# A nanobody against a Bacillota ParB/Sulfiredoxin domain

The site on this ParB/Sulfiredoxin domain-containing protein from Bacillota posed a problem of mixed chemistry. Its helices, strands and loops placed hydrophobic side chains among acidic and polar groups, so a binder had to cover nonpolar surface without stranding groups that would otherwise hydrogen-bond to water. All structures and binding effects described here were inferred by computation, and none was observed experimentally.

Target sequence, possibly one domain of the protein: MAKKWKTTEKVIKKFQEKYKDKAATTLGAVLKDVDPQKIIAINESYDYPSILNDYKMGILKESVEKNGWTNERPDGIYLIELPNGDLLVGGMGNHRAVLAKELGIPSIKASVGLVKFL

Starting nanobody: EVQLVESGGGLVQPGGSLTLSCAASGFKISDASMAWYRQAPGKKRELVAGITNSGLTAEMDSVKGRFTISRDNAKNSVYLQMNSLRAEDTAVYYCAATRYRSSIIEGLFDYWGQGTLVTVSS

Predicted starting complex, target first:
Amino acid sequence: MAKKWKTTEKVIKKFQEKYKDKAATTLGAVLKDVDPQKIIAINESYDYPSILNDYKMGILKESVEKNGWTNERPDGIYLIELPNGDLLVGGMGNHRAVLAKELGIPSIKASVGLVKFL
Amino acid sequence: EVQLVESGGGLVQPGGSLTLSCAASGFKISDASMAWYRQAPGKKRELVAGITNSGLTAEMDSVKGRFTISRDNAKNSVYLQMNSLRAEDTAVYYCAATRYRSSIIEGLFDYWGQGTLVTVSS
């Protein structure tokens, strides 16, 4: 089965509607190891599978082919973690998230903001 | 056109205080969550404090008890009162807004100001 990607902005809108007017925050993001298979969404400016073939992905694929997965600049991947453990790309790191999942990388470093209710 | 304009930054000694202001135009802050971010040289921009459309607030742990975010919907403005300032608070401070009115969620802020510099130095 092809890998499926949701849109971060749509997922957050659904989250907000489910918990209508309940305030939530991701304050205190931390760098940690994540399983790319738990990353389920990319930002609305990108589309799957077309993101796999754009110019930035080509550069990234070449770097990974030459150097392997290096976790260079892990704070350049920002993920929103929902209470159920799902991870959403939150503005940065769309190409790396998609490629890591596509390649089956078992663990990557990323900046993670856990959603907490106020 | 949506604009956020920060003011109130400057040079202050450790232990001092500053009030940052953010004037919004092109939208009503009563429909938005508002936040302050900061970025020190060579560091990632980090969310410092946020306030929902209903007035609930959150602050990063290192500024709790020292910084207070507030809003004045009539003036369409957001404030950051910074007390007991430390050298580590030195950064450019940015005002930000998101259409997700109940969310102080890093990565979803759509609108940004140009920033105001705060320097804490003796």
């Amino acid at each position: 089965m092809a890998k499926k990607w949701k849109t971060t902005e749509k997922v957050i809108k659904k989250f907000q509607e489910k918990y209508k007017d309940k305030a939530a925050t991701t304050l205190g993001a931390v760098l940690k190891d994540v399983d790319p298979q738990k990353i389920i969404a990319i930002n609305e400016s990108y589309d799957y599978p077309s993101i796999l073939n754009d110019y930035k992905m080509g550069i990234l694929k070449e770097s990974v082919e030459k150097n392997g997965w290096t976790n260079e600049r892990p704070d350049g991947i920002y993920l929103i973690e929902l209470p159920n453990g799902d991870l959403l790309v939150g503005g940065m790191g769309n190409h790396r998230a998609v490629l890591a999942k596509e390649l089956g990388i078992p663990s990557i470093k990323a900046s993670v903001g856990l959603v907490k209710f106020l | 056109e949506v604009q956020l304009v920060e003011s109130g930054g400057g040079l202050v000694q450790p232990g001092g205080s500053l009030t940052l202001s953010c004037a919004a135009s092109g939208f009503k802050i009563s429909d938005a969550s508002m936040a302050w971010y900061r970025q020190a040289p060579g560091k990632k921009r980090e969310l410092v404090a946020g306030i929902t459309n209903s007035g609930l607030t959150a602050e990063m742990d290192s500024v709790k008890g020292r910084f207070t975010i507030s809003r004045d919907n009539a003036k369409n403005s957001v404030y950051l009162q910074m007390n007991s300032l430390r050298a580590e608070d030195t950064a450019v401070y940015y005002c930000a807004a998101t259409r997700y009115r109940s969310s102080i969620i890093e990565g979803l802020f759509d609108y940004w100001g140009q920033g105001t510099l705060v320097t804490v130095s003796s």

Numbering runs sequentially along each chain and follows no antibody scheme. Each round made one swap in the nanobody and compared it with the working design, the best variant up to that point.

## CDR3 between the target's loop and helix

Round 1 tried E106F in CDR3, which scored far below the starting design. The glutamate had rested against target Y78 and made a backbone hydrogen bond to target T26. With phenylalanine the complex could not be modelled reliably, so no particular contact could be blamed.

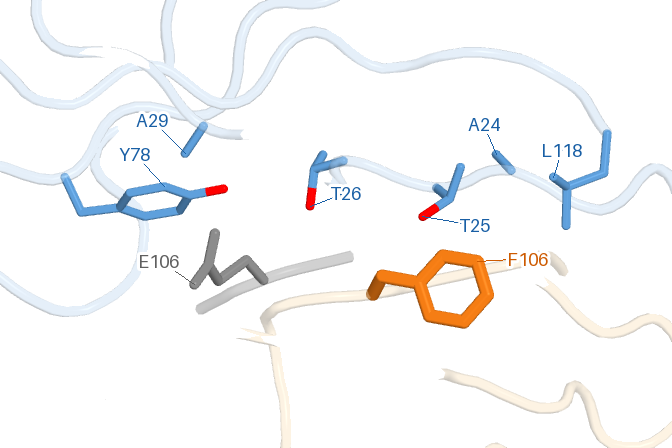
E106F laid onto the earlier design's pose, with the old side chain in gray, the new one in orange and target residues, including T25, T26 and Y78, in blue. Each close-up shows one of several predicted models, with close polar atoms joined by dashes; the text counts only contacts that most of the models share.

In round 2, E106P was predicted to weaken binding severely, and again the binder's placement was uncertain. Proline restricts the backbone and has no amide hydrogen, which may have suited the position beside target T26 poorly. The starting sequence remained the working design.

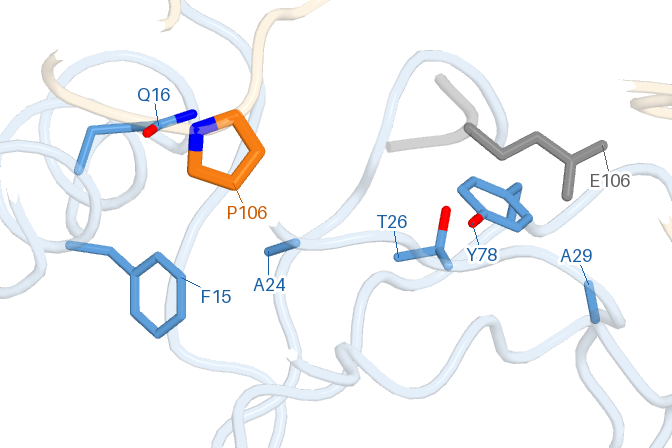
E106P laid onto the earlier design's pose, near target A24, T26 and Y78.

S103M, the CDR3 swap of round 3, was predicted to strengthen binding. Serine had offered a hydrogen bond to target Q16, whereas methionine lay against F15 and Q16 in the target's helix and A24 in its loop. The long, flexible side chain probably buried enough nonpolar surface to outweigh the lost bond. M103 was carried forward.

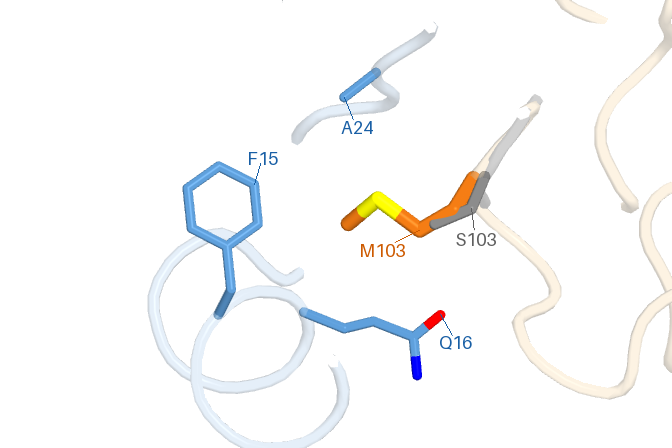
S103M with target F15, Q16 and A24.

Computed binding went down in round 4 with G107L, also in CDR3. Glycine had only grazed target Y78, G90 and G91, while leucine pressed against target I80 and G90. The added contact did not explain the decline, though the loop may have needed glycine's small size or backbone freedom. G107 stayed.

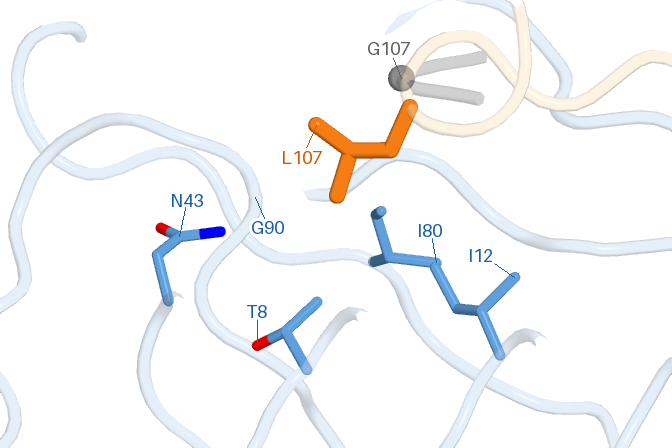
G107L, with the old binder laid onto the new pose, near target I12, I80 and G90.

## The CDR2 edge and the CDR3 contact face

Round 5 made T57I in CDR2, and computed binding was essentially unchanged. Both side chains only brushed target L118, so the more hydrophobic one apparently had little to bury. Threonine was retained.

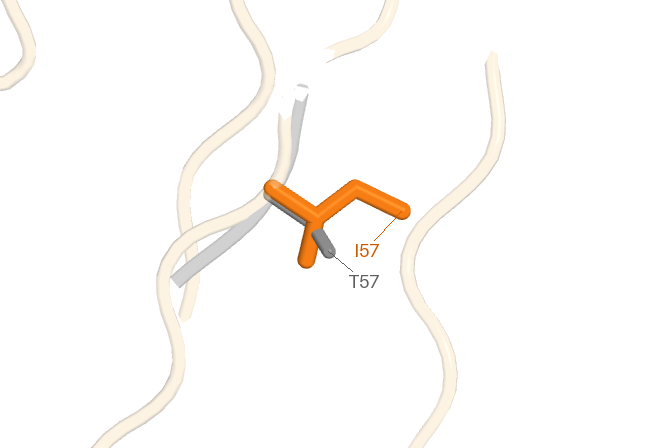
T57I, with no target residue close enough to be drawn.

Round 6 repeated E106F, now alongside M103, and it scored below the working design. Phenylalanine preserved the backbone hydrogen bond to target T26 and still leaned on target Y78, but it lost the glutamate's hydrogen bond to that tyrosine. This suggested that Y78 was better served by a polar partner than by another ring, and E106 stayed.

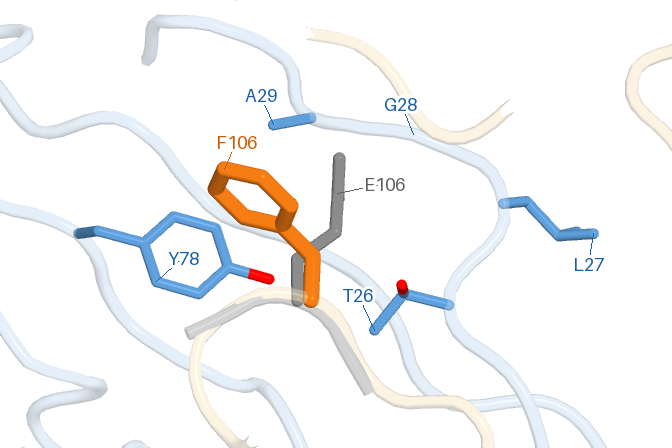
E106F with target T26, L27 and Y78.

Y100R, in CDR3, scored about level with the working design in round 7 and was not adopted. Tyrosine had lain against target I12, while arginine made only glancing contact with target E9 and formed no salt bridge. Either the tyrosine contributed little, or attraction to the acidic E9 offset its loss.

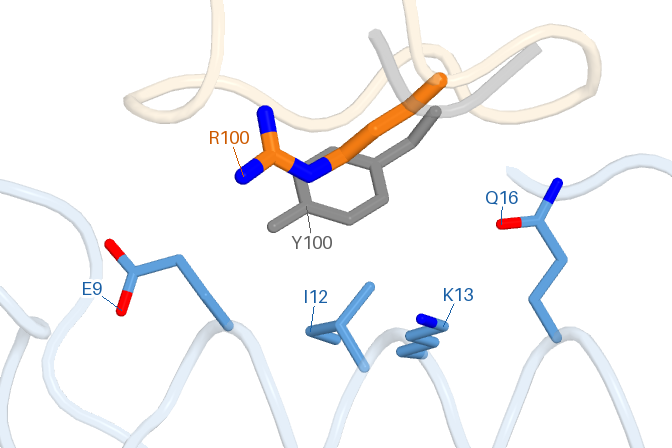
Y100R with target E9, I12, K13 and Q16.

In round 8, the CDR2 swap E59Y was computed to be neutral. Glutamate and tyrosine alike sat at the fringe of target L27, probably too loosely for charge or ring to matter. The working design kept E59.

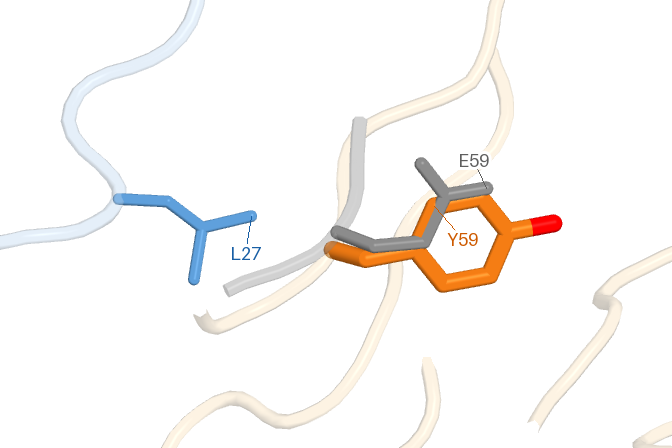
E59Y beside target L27.

Round 9 brought I104T in CDR3, which was predicted to impair binding greatly. Isoleucine had covered target T25 while its backbone paired with those of target A24 and T26, much as in a β-sheet. Threonine added a hydrogen bond to T25 but gave up the nonpolar contact and the pairing with T26. The isoleucine side chain, which was kept, may have helped hold the two backbones in register.

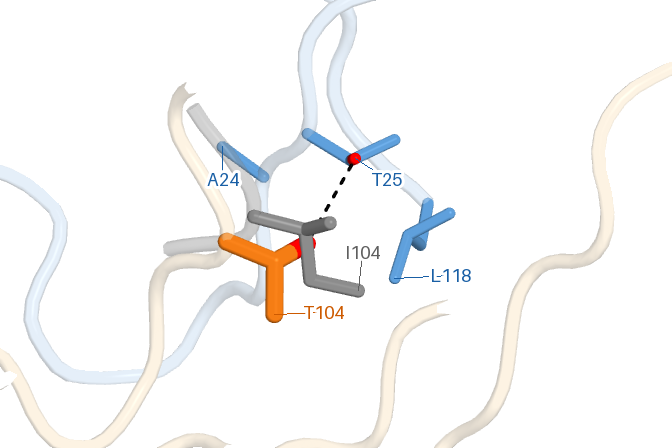
I104T with target A24, T25 and L118.

## CDR3 along the target helix and D21

Computed binding went up with Y100H in round 10. Histidine maintained the contact with target I12, settled against target E9 and hydrogen-bonded to target Q16. Its compact, polar ring seemed to fit this partly polar helix face better than tyrosine had. Elsewhere, binder R101 gained a salt bridge to target D21, binder S102 came against the same aspartate, and framework K44 hydrogen-bonded to the backbone of target D75. Some of the benefit may therefore have been indirect. H100 joined the working design.

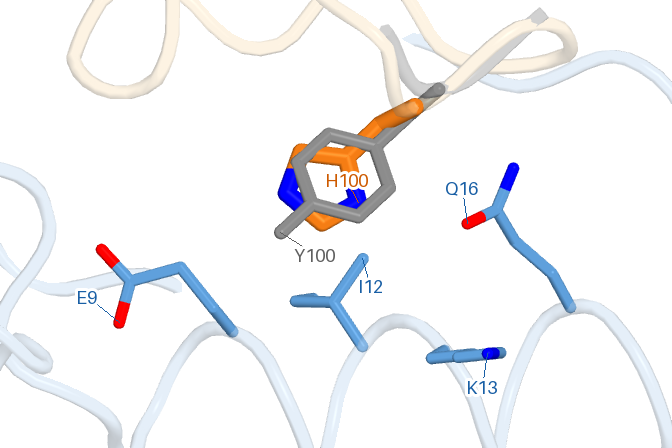
Y100H with target E9, I12, K13 and Q16.

H100S, in round 11, scored far below that design and was dropped. Serine still bonded to target Q16 but no longer reached target E9 or I12. The bridge from binder R101 to target D21 disappeared, as did the contacts of binder K44 with target D75 and binder L56 with target L118. A hydrogen bond alone apparently could not replace the fit of the ring.

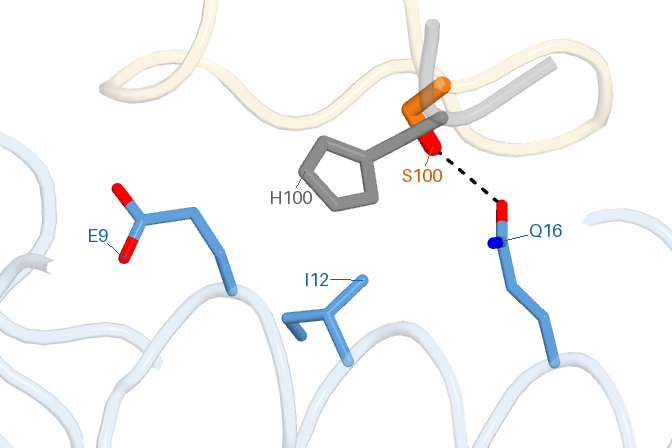
H100S with target E9, I12 and Q16.

Round 12 tested S102L in CDR3, which was computed to be strongly unfavorable. Leucine kept the backbone pairing with target A24 and spread across target D21, K22 and A23, but it could not make serine's hydrogen bond to target Q16. Binder R101, M103 and I105 also lost their respective contacts with target D21, V115 and I12. The extra bulk probably displaced its neighbors, and serine was retained.

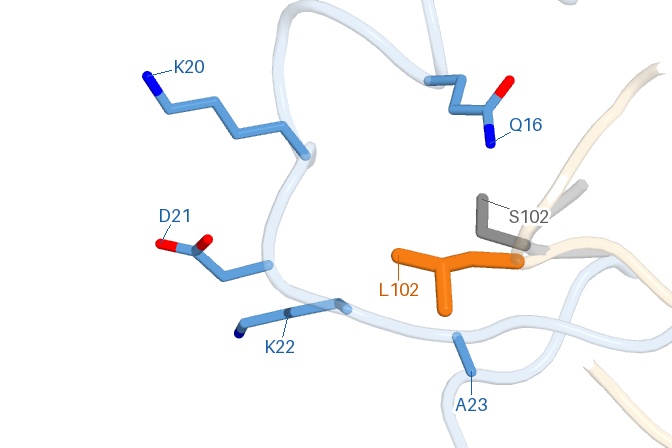
S102L with target Q16, D21, K22 and A23.

## CDR2 and CDR3 around the target loop

In round 13, T52I in CDR2 sent computed binding sharply down. Threonine had sat against target A23, which isoleucine hardly reached. Binder L56 lost touch with target A23 and L118, and binder A58 with target T25, although framework K44 picked up target M92. The larger side chain seemed to unseat CDR2, and T52 stayed.

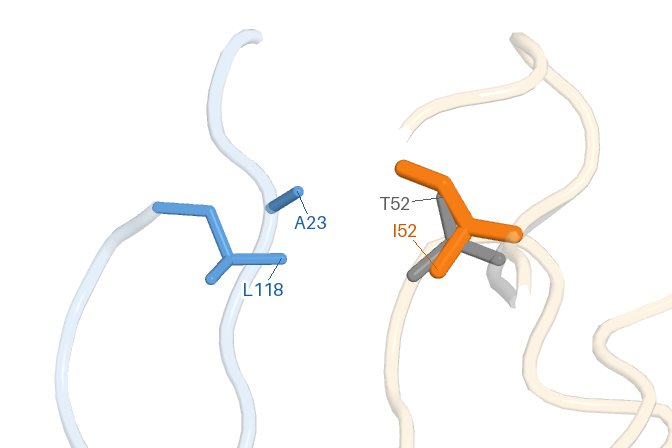
T52I with target A23 and L118.

R101Y, the CDR3 swap of round 14, was predicted to weaken binding markedly and was set aside. In place of arginine's salt bridge with target D21, tyrosine lay along target E9, I12 and Q16. Other contacts shifted as well: binder S102 gained a backbone hydrogen bond to target Q16, binder A58 traded target T25 for L118, and binder K44 and L56 lost contacts with target D75 and L118. The new helix contacts apparently did not repay the lost charge pair and the rearrangement.

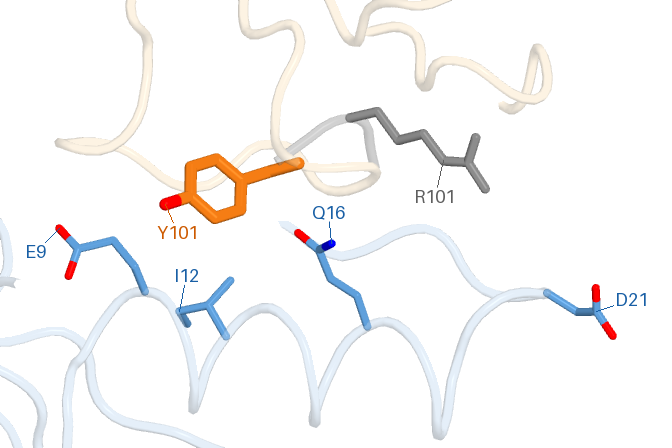
R101Y with target E9, I12, Q16 and D21.

Round 15 tried T57M in CDR2, with no appreciable change in predicted binding. Like threonine and isoleucine, methionine only skimmed target L118, consistent with a position at the rim of the interface. It was not carried forward.

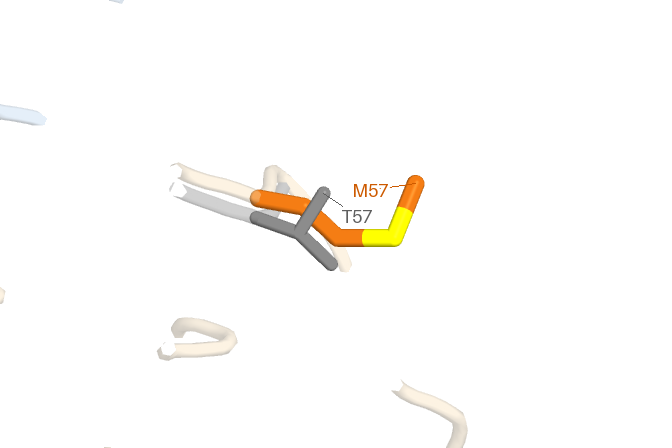
T57M, with no target residue near enough to be shown.

E106T in CDR3 was computed to be unfavorable in round 16. Threonine stayed against target Y78 and hydrogen-bonded to target T26 through both backbone and side chain. However, binder R101 exchanged its bridge to target D21 for a backbone hydrogen bond to target Q16, binder S102 shifted from target D21 to A23, and binder L56 lost that alanine. The local gain may have come at the expense of the wider fit, and glutamate was kept.

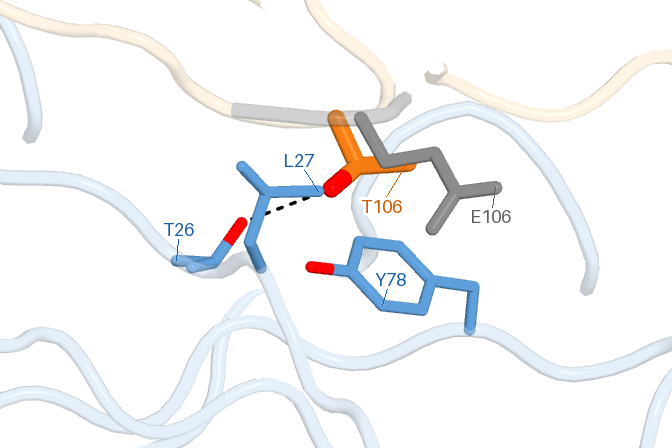
E106T with target T26, L27 and Y78.

In round 17, the CDR3 swap I105N scored far below the working design. Isoleucine had nestled among target I12, T26 and I80, and the asparagine variant yielded no trustworthy model of the complex. The cost of placing an amide in this largely hydrophobic spot was a plausible cause. I105 remained.

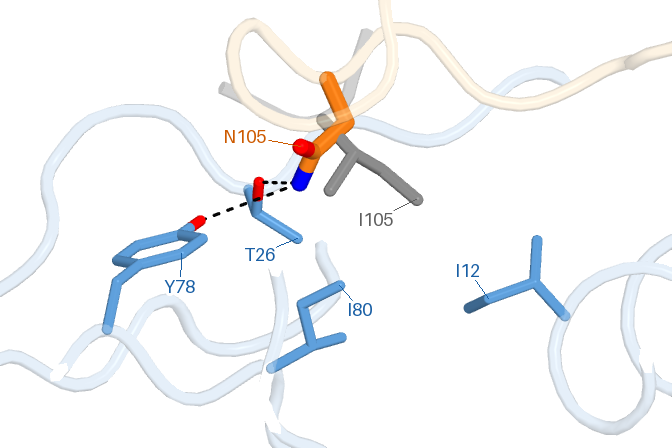
I105N with target I12, T26, Y78 and I80.

Round 18 made L56R in CDR2, which was predicted to improve binding. Arginine preserved leucine's contacts with target A23 and L118 and added a hydrogen bond to the backbone of L118, though framework K44 lost some contact with target D75. Its aliphatic stem probably stood in for leucine while its charged tip supplied the new bond. R56 entered the working design.

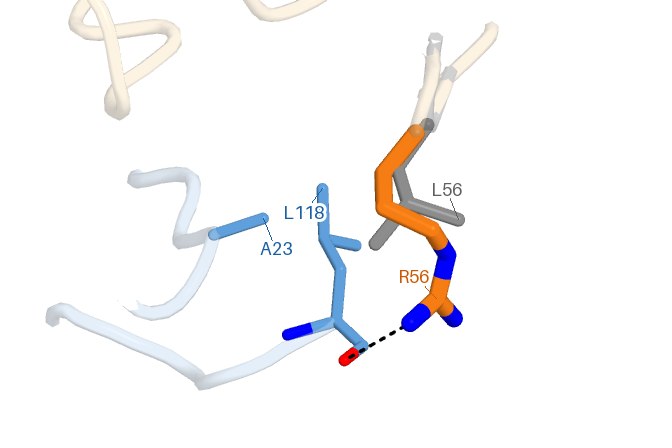
L56R with target A23 and L118.

With R99K in CDR3, computed binding held steady in round 19. Lysine found no lasting partner in place of arginine's salt bridge to target E44, while binder H100 picked up a hydrogen bond to target Q16. Either the bridge was worth little or that bond compensated. R99 was kept.

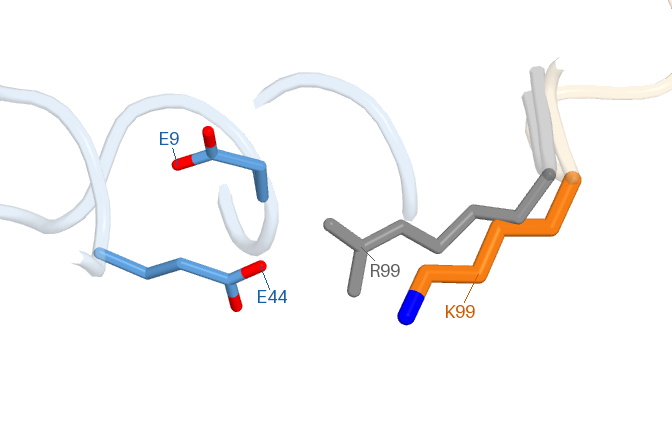
R99K with target E9 and E44.

## The assembled interface

The best design of the series combined L56R, Y100H and S103M. It scored far above the start, and its interface was predicted with confidence.

Final nanobody: EVQLVESGGGLVQPGGSLTLSCAASGFKISDASMAWYRQAPGKKRELVAGITNSGRTAEMDSVKGRFTISRDNAKNSVYLQMNSLRAEDTAVYYCAATRHRSMIIEGLFDYWGQGTLVTVSS

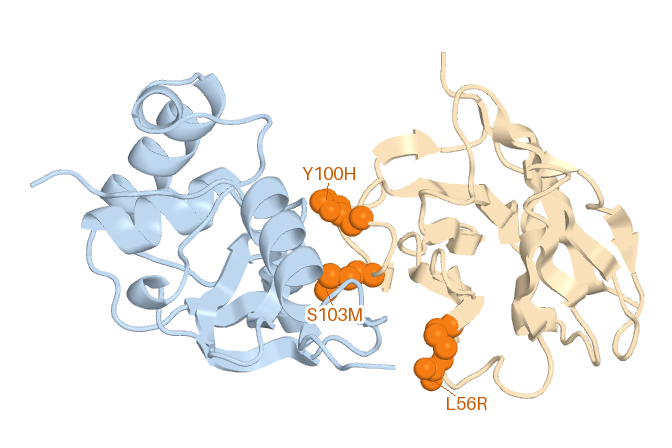
The final complex, with the target in pale blue, the binder in pale orange and the side chains changed by L56R, Y100H and S103M as orange spheres.

## What this target wants from a binder

The predictions favored a CDR3 that paired its backbone with target A24 and T26 through binder positions 102 and 104. Hydrophobic side chains surrounded that pairing: methionine at 103 against target F15, Q16, A24 and V115, isoleucine at 104 over target T25, and isoleucine at 105 among target I12, T26 and I80. Binder L47, A58 and L108 added nonpolar contacts and binder K44 formed a salt bridge with target D75, but none of these was varied.

Around this core, the models preferred polar residues of a particular size. These were histidine at 100 against the target helix, arginine at 101 for target D21, serine at 102 for target Q16 and glutamate at 106 beside target Y78. In CDR2 they favored threonine at 52 against target A23 and arginine at 56 reaching the backbone of target L118.

The swaps tried at binder positions 57, 59 and 99 made little computed difference. The predictions argued against hydrophobic bulk at 52, 102 and 107, polar residues at 104 and 105, a very small side chain at 100, and uncharged replacements at 101 and 106. A new local contact tended to be favored only when the surrounding interface stayed largely intact.